# Antibody mutations at the surface of TusC

The target was TusC from Oceanospirillales, a subunit of a bacterial sulfurtransferase complex. The binder was an antibody Fv.

Target sequence: MMSEQRILIIVRHPPIGSSWVREALEAALVGAALGQSISLLFMGEGVLALLPDQQTGPLGQKGTGAMIDVLPLYDIEQIHVDQESLERLGLRQEQLNCETRLASPVNLITQHDLVLNF

Starting Fv: VH: QVHLVQSGSELKKPGASVKVSCKASGYTYKVSVFKWVRQAPGQGLEWMGWIIRNSGKPAYAQGFTGRFVFSLDTSVDTAFLEISSLKTEDTGIYYCATDGYYYDSSGYPRSNWFGVWGRGTLVTVSS VL: QSVLTQPPSASGTPGQSVNISCSGSSSLIASNLIYWYQQLPGTAPKLLIYRNDRRPSGVPDRFSGSKSDTSASLAISGLRSEDEADYYCATFDVSTQRDLFGGGTKLTVL

A model of the two together, with the target as the first chain:
């Protein structure tokens, strides 16, 4: 590979009731470990994954908070959140349990070579 | 842009303690991890370990699991390294490092693996 | 157990090229990303190469990195007297979540 791929991983599904968030984070960590440039965008109900881990559920109760915590060790610093999604859910960026950058999904998508939806 | 400001040099006797600070400066950016590196006089670089802002949990490299303690004060974006029961072999320069980010030529924000380093804090342990 | 091994010294003359090696097991080198740091005398380390072969902004293209299954190499072309420094390879071992430095290579420009 002569050039770095810019990969955007979009997380749209909530952290409780499915394994989508865990699968997205696993893809991010594996991609980064293989030398890919990984960015994350949380939008829709996926934004709920960035709240303090207060819930235990059948599929989302373990690991996702811990996975988000170690992203910087894998050089995944670009964690974006969709402003419209925050507003729709009545949330503020300051309520999130990690550093995020507000972003427009359309603008982010155009900046990446590959987009994976979860 | 983020930079790391470390506390000044320290002269200590064996058996004392020292606390080195590493303040992240950058009013619009919060760093996510601090790593600590030791360099003894005339020697190479050694990773001491890291501490993550979100969890506050430290991890220590082999050989640094006893007298060395990492901590954070997130209210002032400052990491600390405390060394207790100082020995003469603790003499060296202690660096903090964090992941940085910058905008590339197309305006895309990119993270770098440990591109931001403090200037180091000299700790001298001498009787 | 995991070790990154570098030659303790290297030398070259101005205008020529030098390679600095960084070796280890295939489980360490092939499976993880390699970084290179330059340390000029009396200064903090500076990142030269990240993720095997990529340069940060401001690092001249005469510095280049490459990797095989058990070895990484830093190449410096067009050698200059200001390149006289210590050079370290480094990695974050994803299997242990631990960082490693190589022992360092002192480059002398004659």
């Amino acid at each position: 590979m002569m050039s770095e791929q810019r990969i955007l991983i979009i997380v749209r599904h909530p952290p409780i009731g499915s394994s989508w968030v865990r699968e997205a984070l696993e893809a991010a960590l594996v991609g980064a470990a293989l030398g890919q440039s990984i960015s994350l965008l949380f939008m829709g109900e996926g934004v709920l994954a960035l709240l303090p881990d207060q819930q235990t559920g059948p599929l989302g109760q373990k690991g996702t908070g811990a996975m988000i915590d170690v992203l910087p060790l894998y050089d995944i610093e670009q964690i974006h959140v969709d402003q419209e999604s925050l507003e729709r859910l009545g949330l503020r960026q300051e309520q999130l349990n990690c550093e995020t950058r507000l972003a427009s999904p359309v603008n982010l998508i155009t900046q990446h070579d590959l987009v994976l939806n979860f | 842009q983020v930079h790391l400001v470390q506390s000044g040099s320290e002269l200590k006797k064996p058996g004392a303690s020292v606390k080195v600070s590493c303040k992240a400066s950058g009013y619009t950016y919060k760093v996510s991890v601090f790593k600590w590196v030791r360099q003894a006089p005339g020697q190479g670089l050694e990773w001491m370990g890291w501490i993550i802002r979100n969890s506050g949990k430290p991890a220590y490299a082999q050989g640094f699991t006893g007298r060395f303690v990492f901590s954070l004060d997130t209210s002032v974006d400052t990491a600390f390294l405390e060394i207790s029961s100082l020995k003469t072999e603790d003499t060296g320069i202690y660096y903090c490092a964090t992941d940085g980010y910058y905008y590339d030529s197309s305006g895309y924000p990119r993270s770098n693996w440990f591109g931001v380093w403090g200037r180091g804090t000299l700790v001298t342990v001498s009787s | 157990q995991s070790v990154l091994t570098q030659p303790p010294s290297a030398s070259g003359t101005p205008g020529q090229s030098v390679n600095i090696s960084c070796s280890g097991s295939s489980s360490l080198i092939a499976s993880n990303l390699i970084y290179w740091y330059q340390q000029l005398p009396g200064t903090a380390p500076k990142l030269l190469i990240y993720r095997n072969d990529r340069r940060p902004s401001g690092v001249p293209d005469r510095f280049s990195g490459s990797k095989s299954d058990t070895s990484a190499s830093l190449a410096i072309s067009g050698l200059r007297s200001e390149d006289e420094a210590d050079y370290y390879c480094a990695t974050f071992d994803v299997s242990t979540q631990r960082d490693l430095f190589g022992g360092g290579t002192k480059l002398t420009v004659l």

The site centered on the helical residues D69, V70, P72, L73 and Y74 and the adjoining loop, which carries the acidic D75 and E77. Around them lay E4 and R6, the stretch from A32 to S39, C98 to R101, and Q111 and H112.

Heavy- and light-chain residues carry the prefixes H: and L:, numbered sequentially along each chain rather than by an antibody scheme; unprefixed residues belong to the target. Each variant was built on and compared with the baseline, the best design up to that point. All structures and binding effects here were computed, and confirming them would take experiments.

## The helix from D69 to Y74

L:F92K replaced a CDR-L3 phenylalanine that rested against L73 and Y74. The variant was expected to be a much weaker binder. No reliable complex emerged, plausibly because a flexible, charged lysine is a poor substitute for an aromatic ring on a hydrophobic patch.

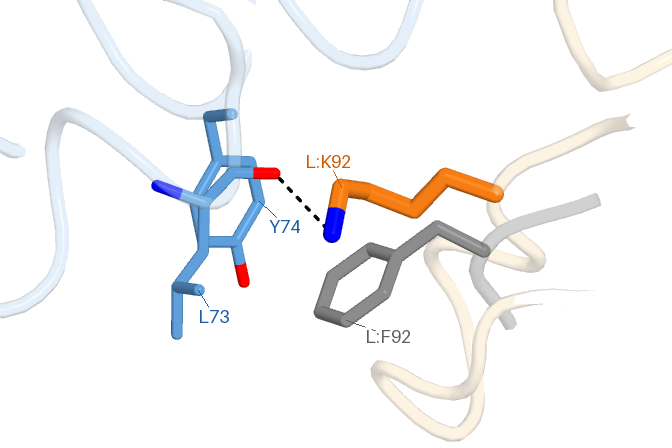
L:F92K beside L73 and Y74, with the old side chain gray, the new one orange and target residues blue. Dashes in these pictures mark polar contacts in a single prediction; the discussion ignores those that don't recur across predictions.

H:S32W put tryptophan in place of a CDR-H1 serine that touched P72. The calculation strongly disfavored it and could not place the antibody with confidence. The space beside the proline was probably too tight for an indole.

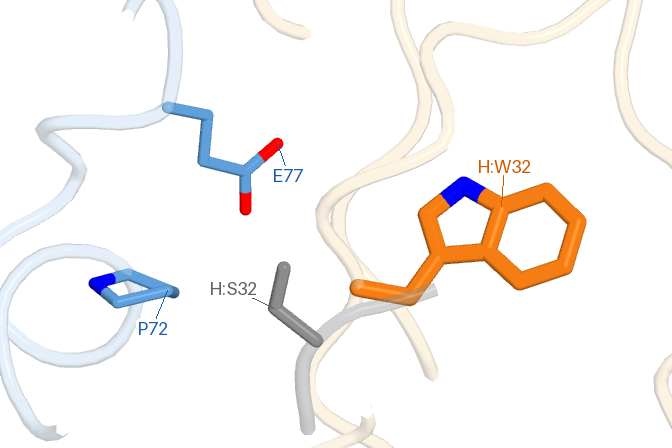
H:S32W near P72 and E77.

H:I52V shortened a CDR-H2 isoleucine lying across D69, V70 and L73. It was expected to reduce affinity sharply. The binding arrangement became uncertain, suggesting that valine lacked the reach to cover this part of the helix.

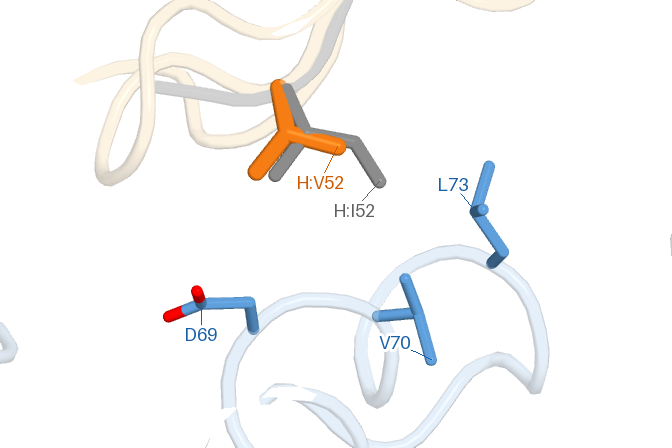
H:I52V with D69, V70 and L73.

H:I52L kept the size of that isoleucine but moved its branch point outward. This variant was expected to be a stronger binder and became the baseline. Leucine met the same target residues, and nearby H:S55 gained a hydrogen bond to D69. Its shape may have fitted the helix better and let the loop settle closer.

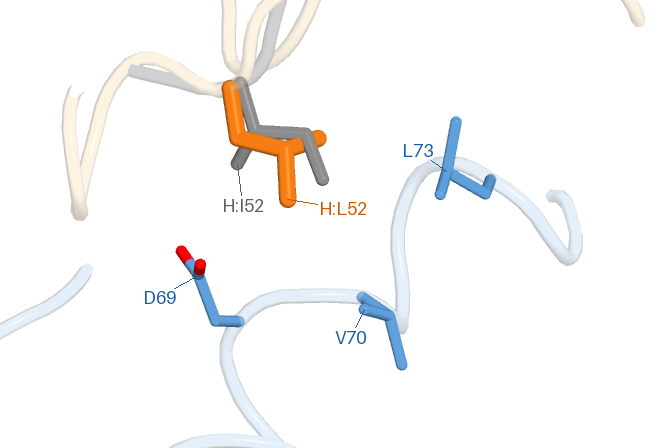
H:I52L with D69, V70 and L73.

## CDR-H3 and the surrounding contacts

H:D99R, H:Y108S and L:Q97D were introduced together. H:D99 sat near the like charges of D75 and E77, touching the latter. H:Y108 lay against R6, Q111 and H112 and hydrogen-bonded to S39 and H112, while L:Q97 hydrogen-bonded to Y74.

The combination was disfavored by the calculation. The arginine formed salt bridges with D75 and E77, and L:D97 kept the bond to Y74, but H:S108 only grazed Q111 and the H:S55 bond to D69 disappeared. Losing the tyrosine's contacts may have outweighed the improved charge pairing, though no mutation was isolated.

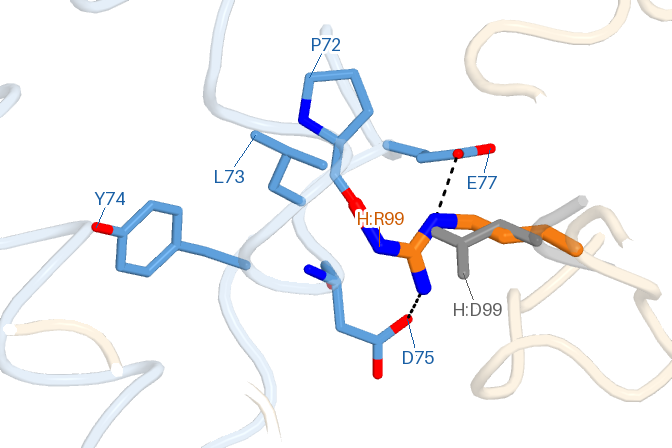
H:D99R beside the target segment from P72 to E77.

Another variant combined H:Y29K, H:S111L and H:W113N. In this baseline, H:Y29 of CDR-H1 leaned on E99, H:S111 brushed D75, and H:W113 rested against D75. The result was expected to be a far weaker binder, and no dependable structure was obtained. Leucine may have been unwelcome beside the acidic loop, but the removal of both aromatic side chains left the cause open.

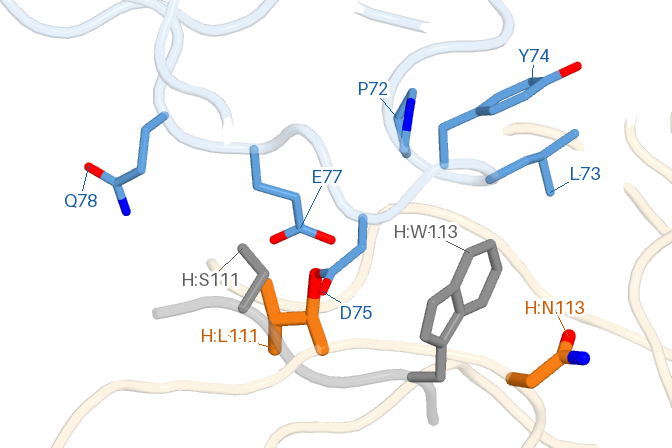
H:S111L and H:W113N beside the target segment from P72 to Q78.

H:Y108S and L:Q97D were then joined with H:W113L, altering the tyrosine at R6, S39, Q111 and H112, the glutamine at Y74 and the tryptophan at D75. This set was expected to reduce affinity greatly, and the baseline stood. The complex could not be modelled reliably. Both variants containing H:Y108S had fared poorly, consistent with a need for the tyrosine, but both also carried L:Q97D.

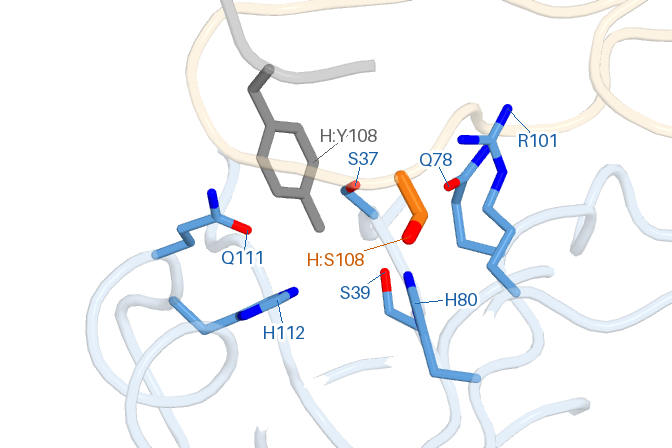
H:Y108S, overlaid on the baseline complex, with S37, S39, Q78, H80, R101, Q111 and H112.

## Around Y74 and D75

L:V94T exchanged a methyl group for a hydroxyl on a CDR-L3 valine that touched Y74. The calculation favored it, and it was carried forward. Threonine kept the Y74 contact, while across the interface H:S32 gained a hydrogen bond to E77. A polar group of similar size may suit the edge of this patch, although the local contacts did not explain the gain.

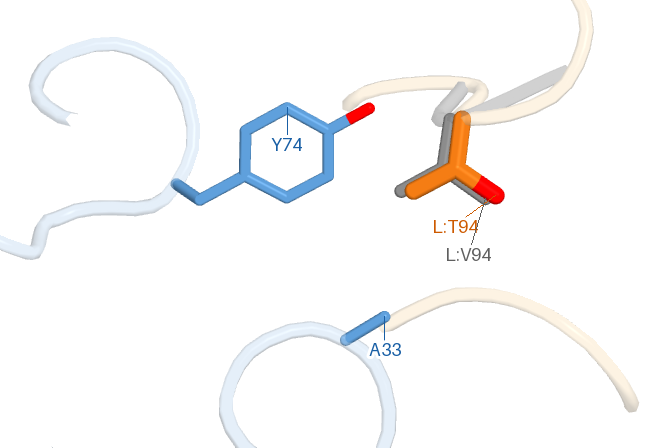
L:V94T near A33 and Y74.

H:N112V changed a CDR-H3 asparagine that had no persistent contact with the target. It was expected to enhance affinity and joined the baseline. The backbones of H:V112 and H:W113 now hydrogen-bonded to D75, L:R51 formed a salt bridge with it, and H:S111 touched E77. In exchange, D75 lost its packing against the tryptophan and a hydrogen bond from L:Y35. Valine's restricted backbone preferences may have shaped the loop to cradle the carboxylate.

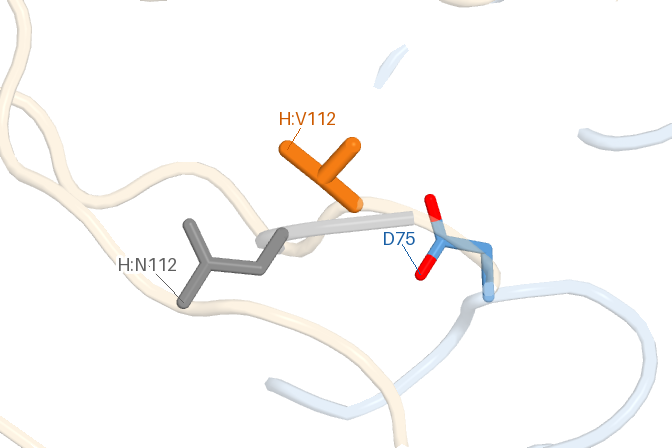
H:N112V beside D75.

## The target's N-terminus

L:D53S removed a charge from CDR-L2, where the aspartate made only glancing contact with M1 and M2. Predicted affinity was essentially unchanged, so the mutation was not kept. Serine made no lasting contact, and the position appeared peripheral.

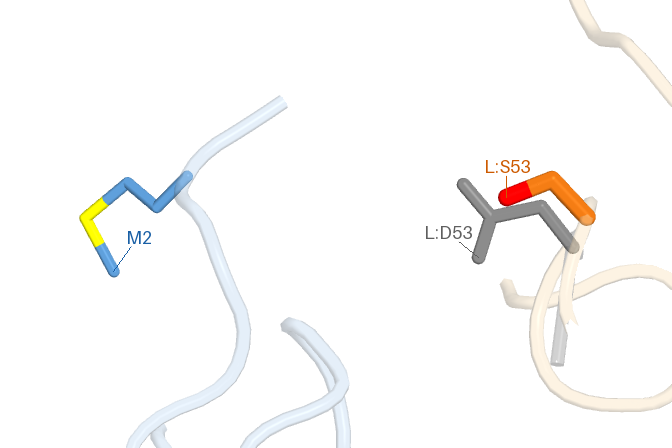
L:D53S near M2.

## The acidic loop and R101

H:D99S removed the carboxylate that sat close to D75 and E77. The calculation was indifferent, and the baseline remained. Serine hydrogen-bonded to both acids, while H:R110 gained contact with E4 and H:S111 with D75. These contacts looked more complementary and did not explain the lack of improvement.

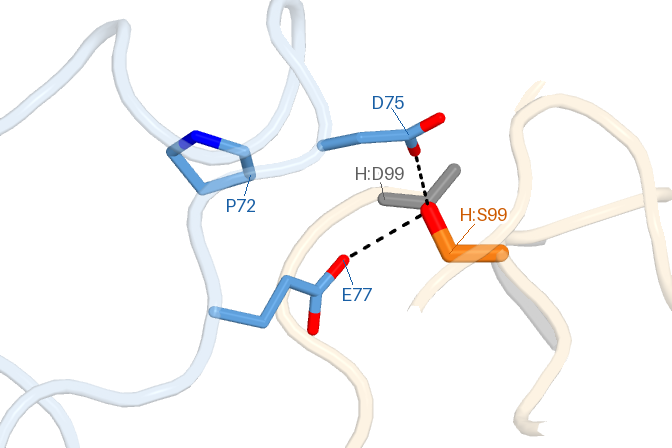
H:D99S with P72, D75 and E77.

H:Y29H, H:Y101L and H:V112G came as a group. H:Y29 now lay against R101, H:Y101 lightly touched Q78 and R101, and H:V112 bonded to D75 through its backbone. The variant was expected to be a much weaker binder, with no well-defined binding arrangement. Glycine may have loosened CDR-H3, and the tyrosine replacements may have weakened packing near R101, but these effects could not be separated.

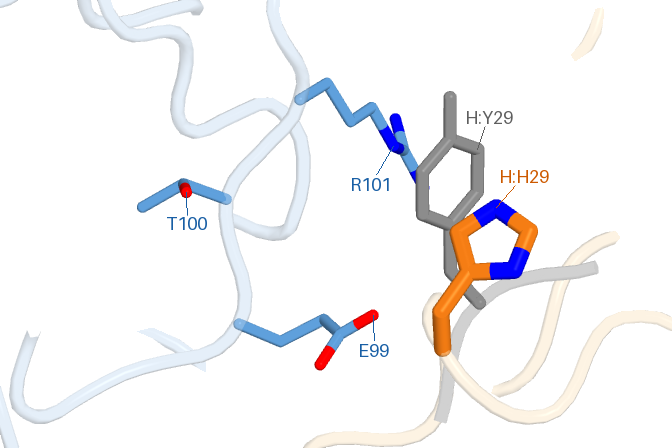
H:Y29H, overlaid on the baseline complex, with E99, T100 and R101.

H:W113A removed the indole from a residue whose backbone hydrogen-bonded to D75. The variant was expected to bind about as well as the baseline and was not adopted. Alanine retained that bond. D75 lost its bonds from H:S111 and H:V112 but regained the one from L:Y35, and H:S106 bonded to R6. In this background, the large side chain seemed dispensable.

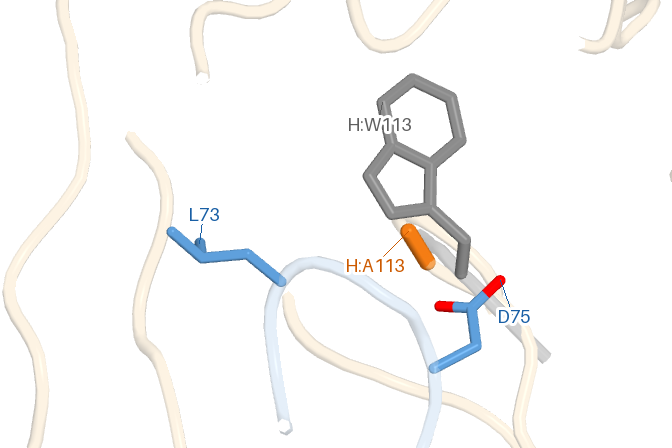
H:W113A near L73 and D75.

H:S111A deleted the hydroxyl of a serine that hydrogen-bonded to D75 and touched E77. It was expected to reduce affinity. Alanine touched both acids but had no side-chain donor to offer them. The H:V112 bond to D75 and the H:S55 bond to D69 also vanished, although H:Y101 gained one to E77. The hydroxyl probably helped organize the polar network around the loop.

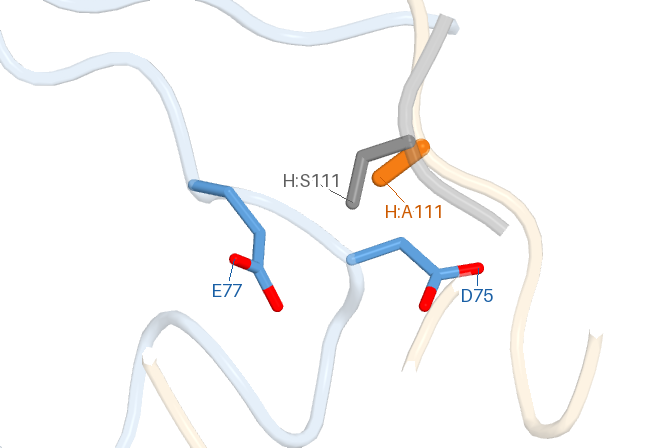
H:S111A with D75 and E77.

H:D99S and H:W113A were next combined with H:G107S. The aspartate faced D75 and E77, the tryptophan's backbone bonded to D75, and the glycine had no regular target contact. This variant was expected to be a stronger binder and became the baseline.

H:S99 and H:Y101 hydrogen-bonded to E77, H:A113 kept the backbone bond to D75, and H:L52 and H:R110 gained packing against V70 and E4, respectively. The earlier bonds to D75 from H:S111 and H:V112 were lost, and H:S107 stayed clear of the target. H:D99S and H:W113A had each been neutral alone, so the gain could have come from their pairing, from serine restraining the loop at H:107, or from all three together.

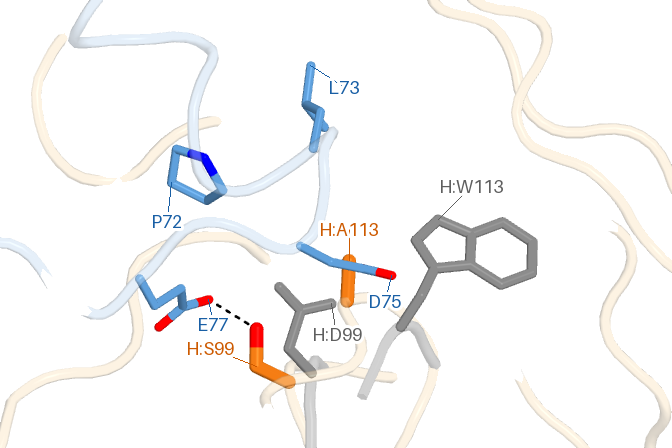
H:D99S and H:W113A with P72, L73, D75 and E77.

H:Y27K replaced a CDR-H1 tyrosine that hydrogen-bonded to R101. It was expected to leave affinity about the same and was not retained. Lysine made no sustained contact, and H:Y29 also lost touch with R101, suggesting that these edge contacts contributed little.

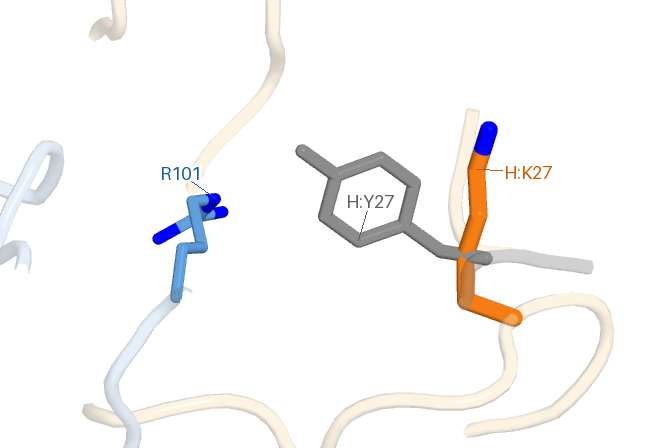
H:Y27K beside R101.

## The helix between CDR-H2 and CDR-L3

H:L52F, L:F92G and L:T94K altered the leucine on D69, V70 and L73, the phenylalanine on L73 and Y74, and the threonine on Y74. The calculation strongly disfavored the set, which yielded no trustworthy complex. Crowding at H:52, a cavity at L:92 and a new charge at L:94 were all plausible causes, and none was tested alone.

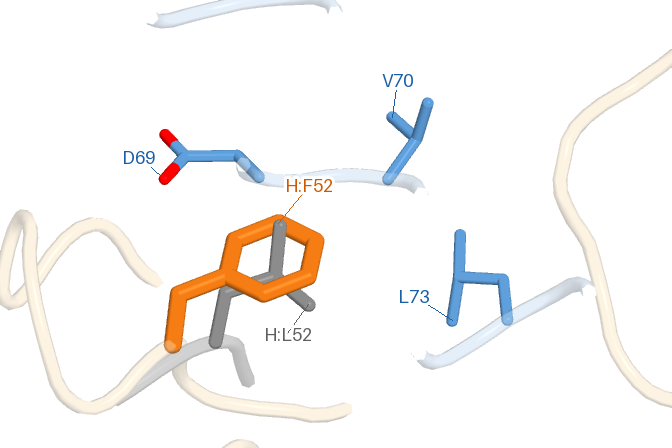
H:L52F with D69, V70 and L73.

## What the predictions favor on TusC

The best design carried H:I52L, H:D99S, H:G107S, H:N112V, H:W113A and L:V94T. It had a confidently modelled interface and was expected to be a much stronger binder than the starting Fv.

Final Fv: VH: QVHLVQSGSELKKPGASVKVSCKASGYTYKVSVFKWVRQAPGQGLEWMGWILRNSGKPAYAQGFTGRFVFSLDTSVDTAFLEISSLKTEDTGIYYCATSGYYYDSSSYPRSVAFGVWGRGTLVTVSS VL: QSVLTQPPSASGTPGQSVNISCSGSSSLIASNLIYWYQQLPGTAPKLLIYRNDRRPSGVPDRFSGSKSDTSASLAISGLRSEDEADYYCATFDTSTQRDLFGGGTKLTVL

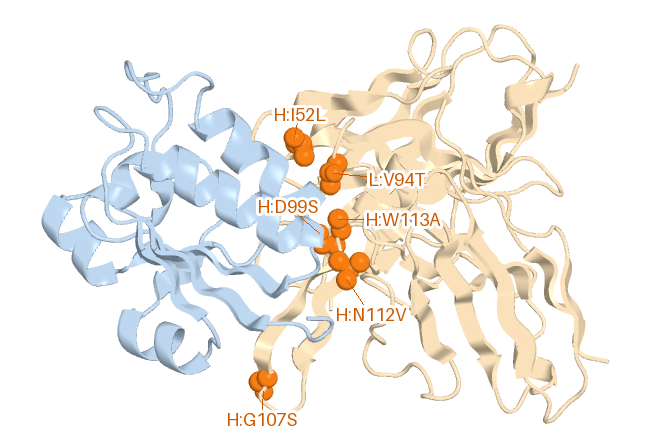
The whole final complex, with TusC pale blue, the Fv pale orange and side chains that differ from the start as orange spheres.

On the helix, the predictions favored closely fitted hydrophobic cover: leucine at H:52, phenylalanine at L:92 against L73 and Y74, and a small residue at H:32 beside P72. Threonine was preferred to valine at L:94.

At D75 and E77, they favored hydrogen-bond donors and a suitably shaped CDR-H3, with serine at H:111 and valine at H:112. Position H:113 bonded through its backbone and could be small. Serine at H:99 and alanine at H:113 helped only in the combination that included H:G107S.

Farther out, H:Y108 bridged R6, S39 and H112 and seemed worth keeping, though it was never changed alone. H:R110, L:R51 and L:R54 formed salt bridges with E4 but went untested, whereas H:27 and L:53 tolerated substitution.

The predictions argued against bulk at H:32, a shorter side chain at H:52, lysine in place of the ring at L:92, and loss of the hydroxyl at H:111.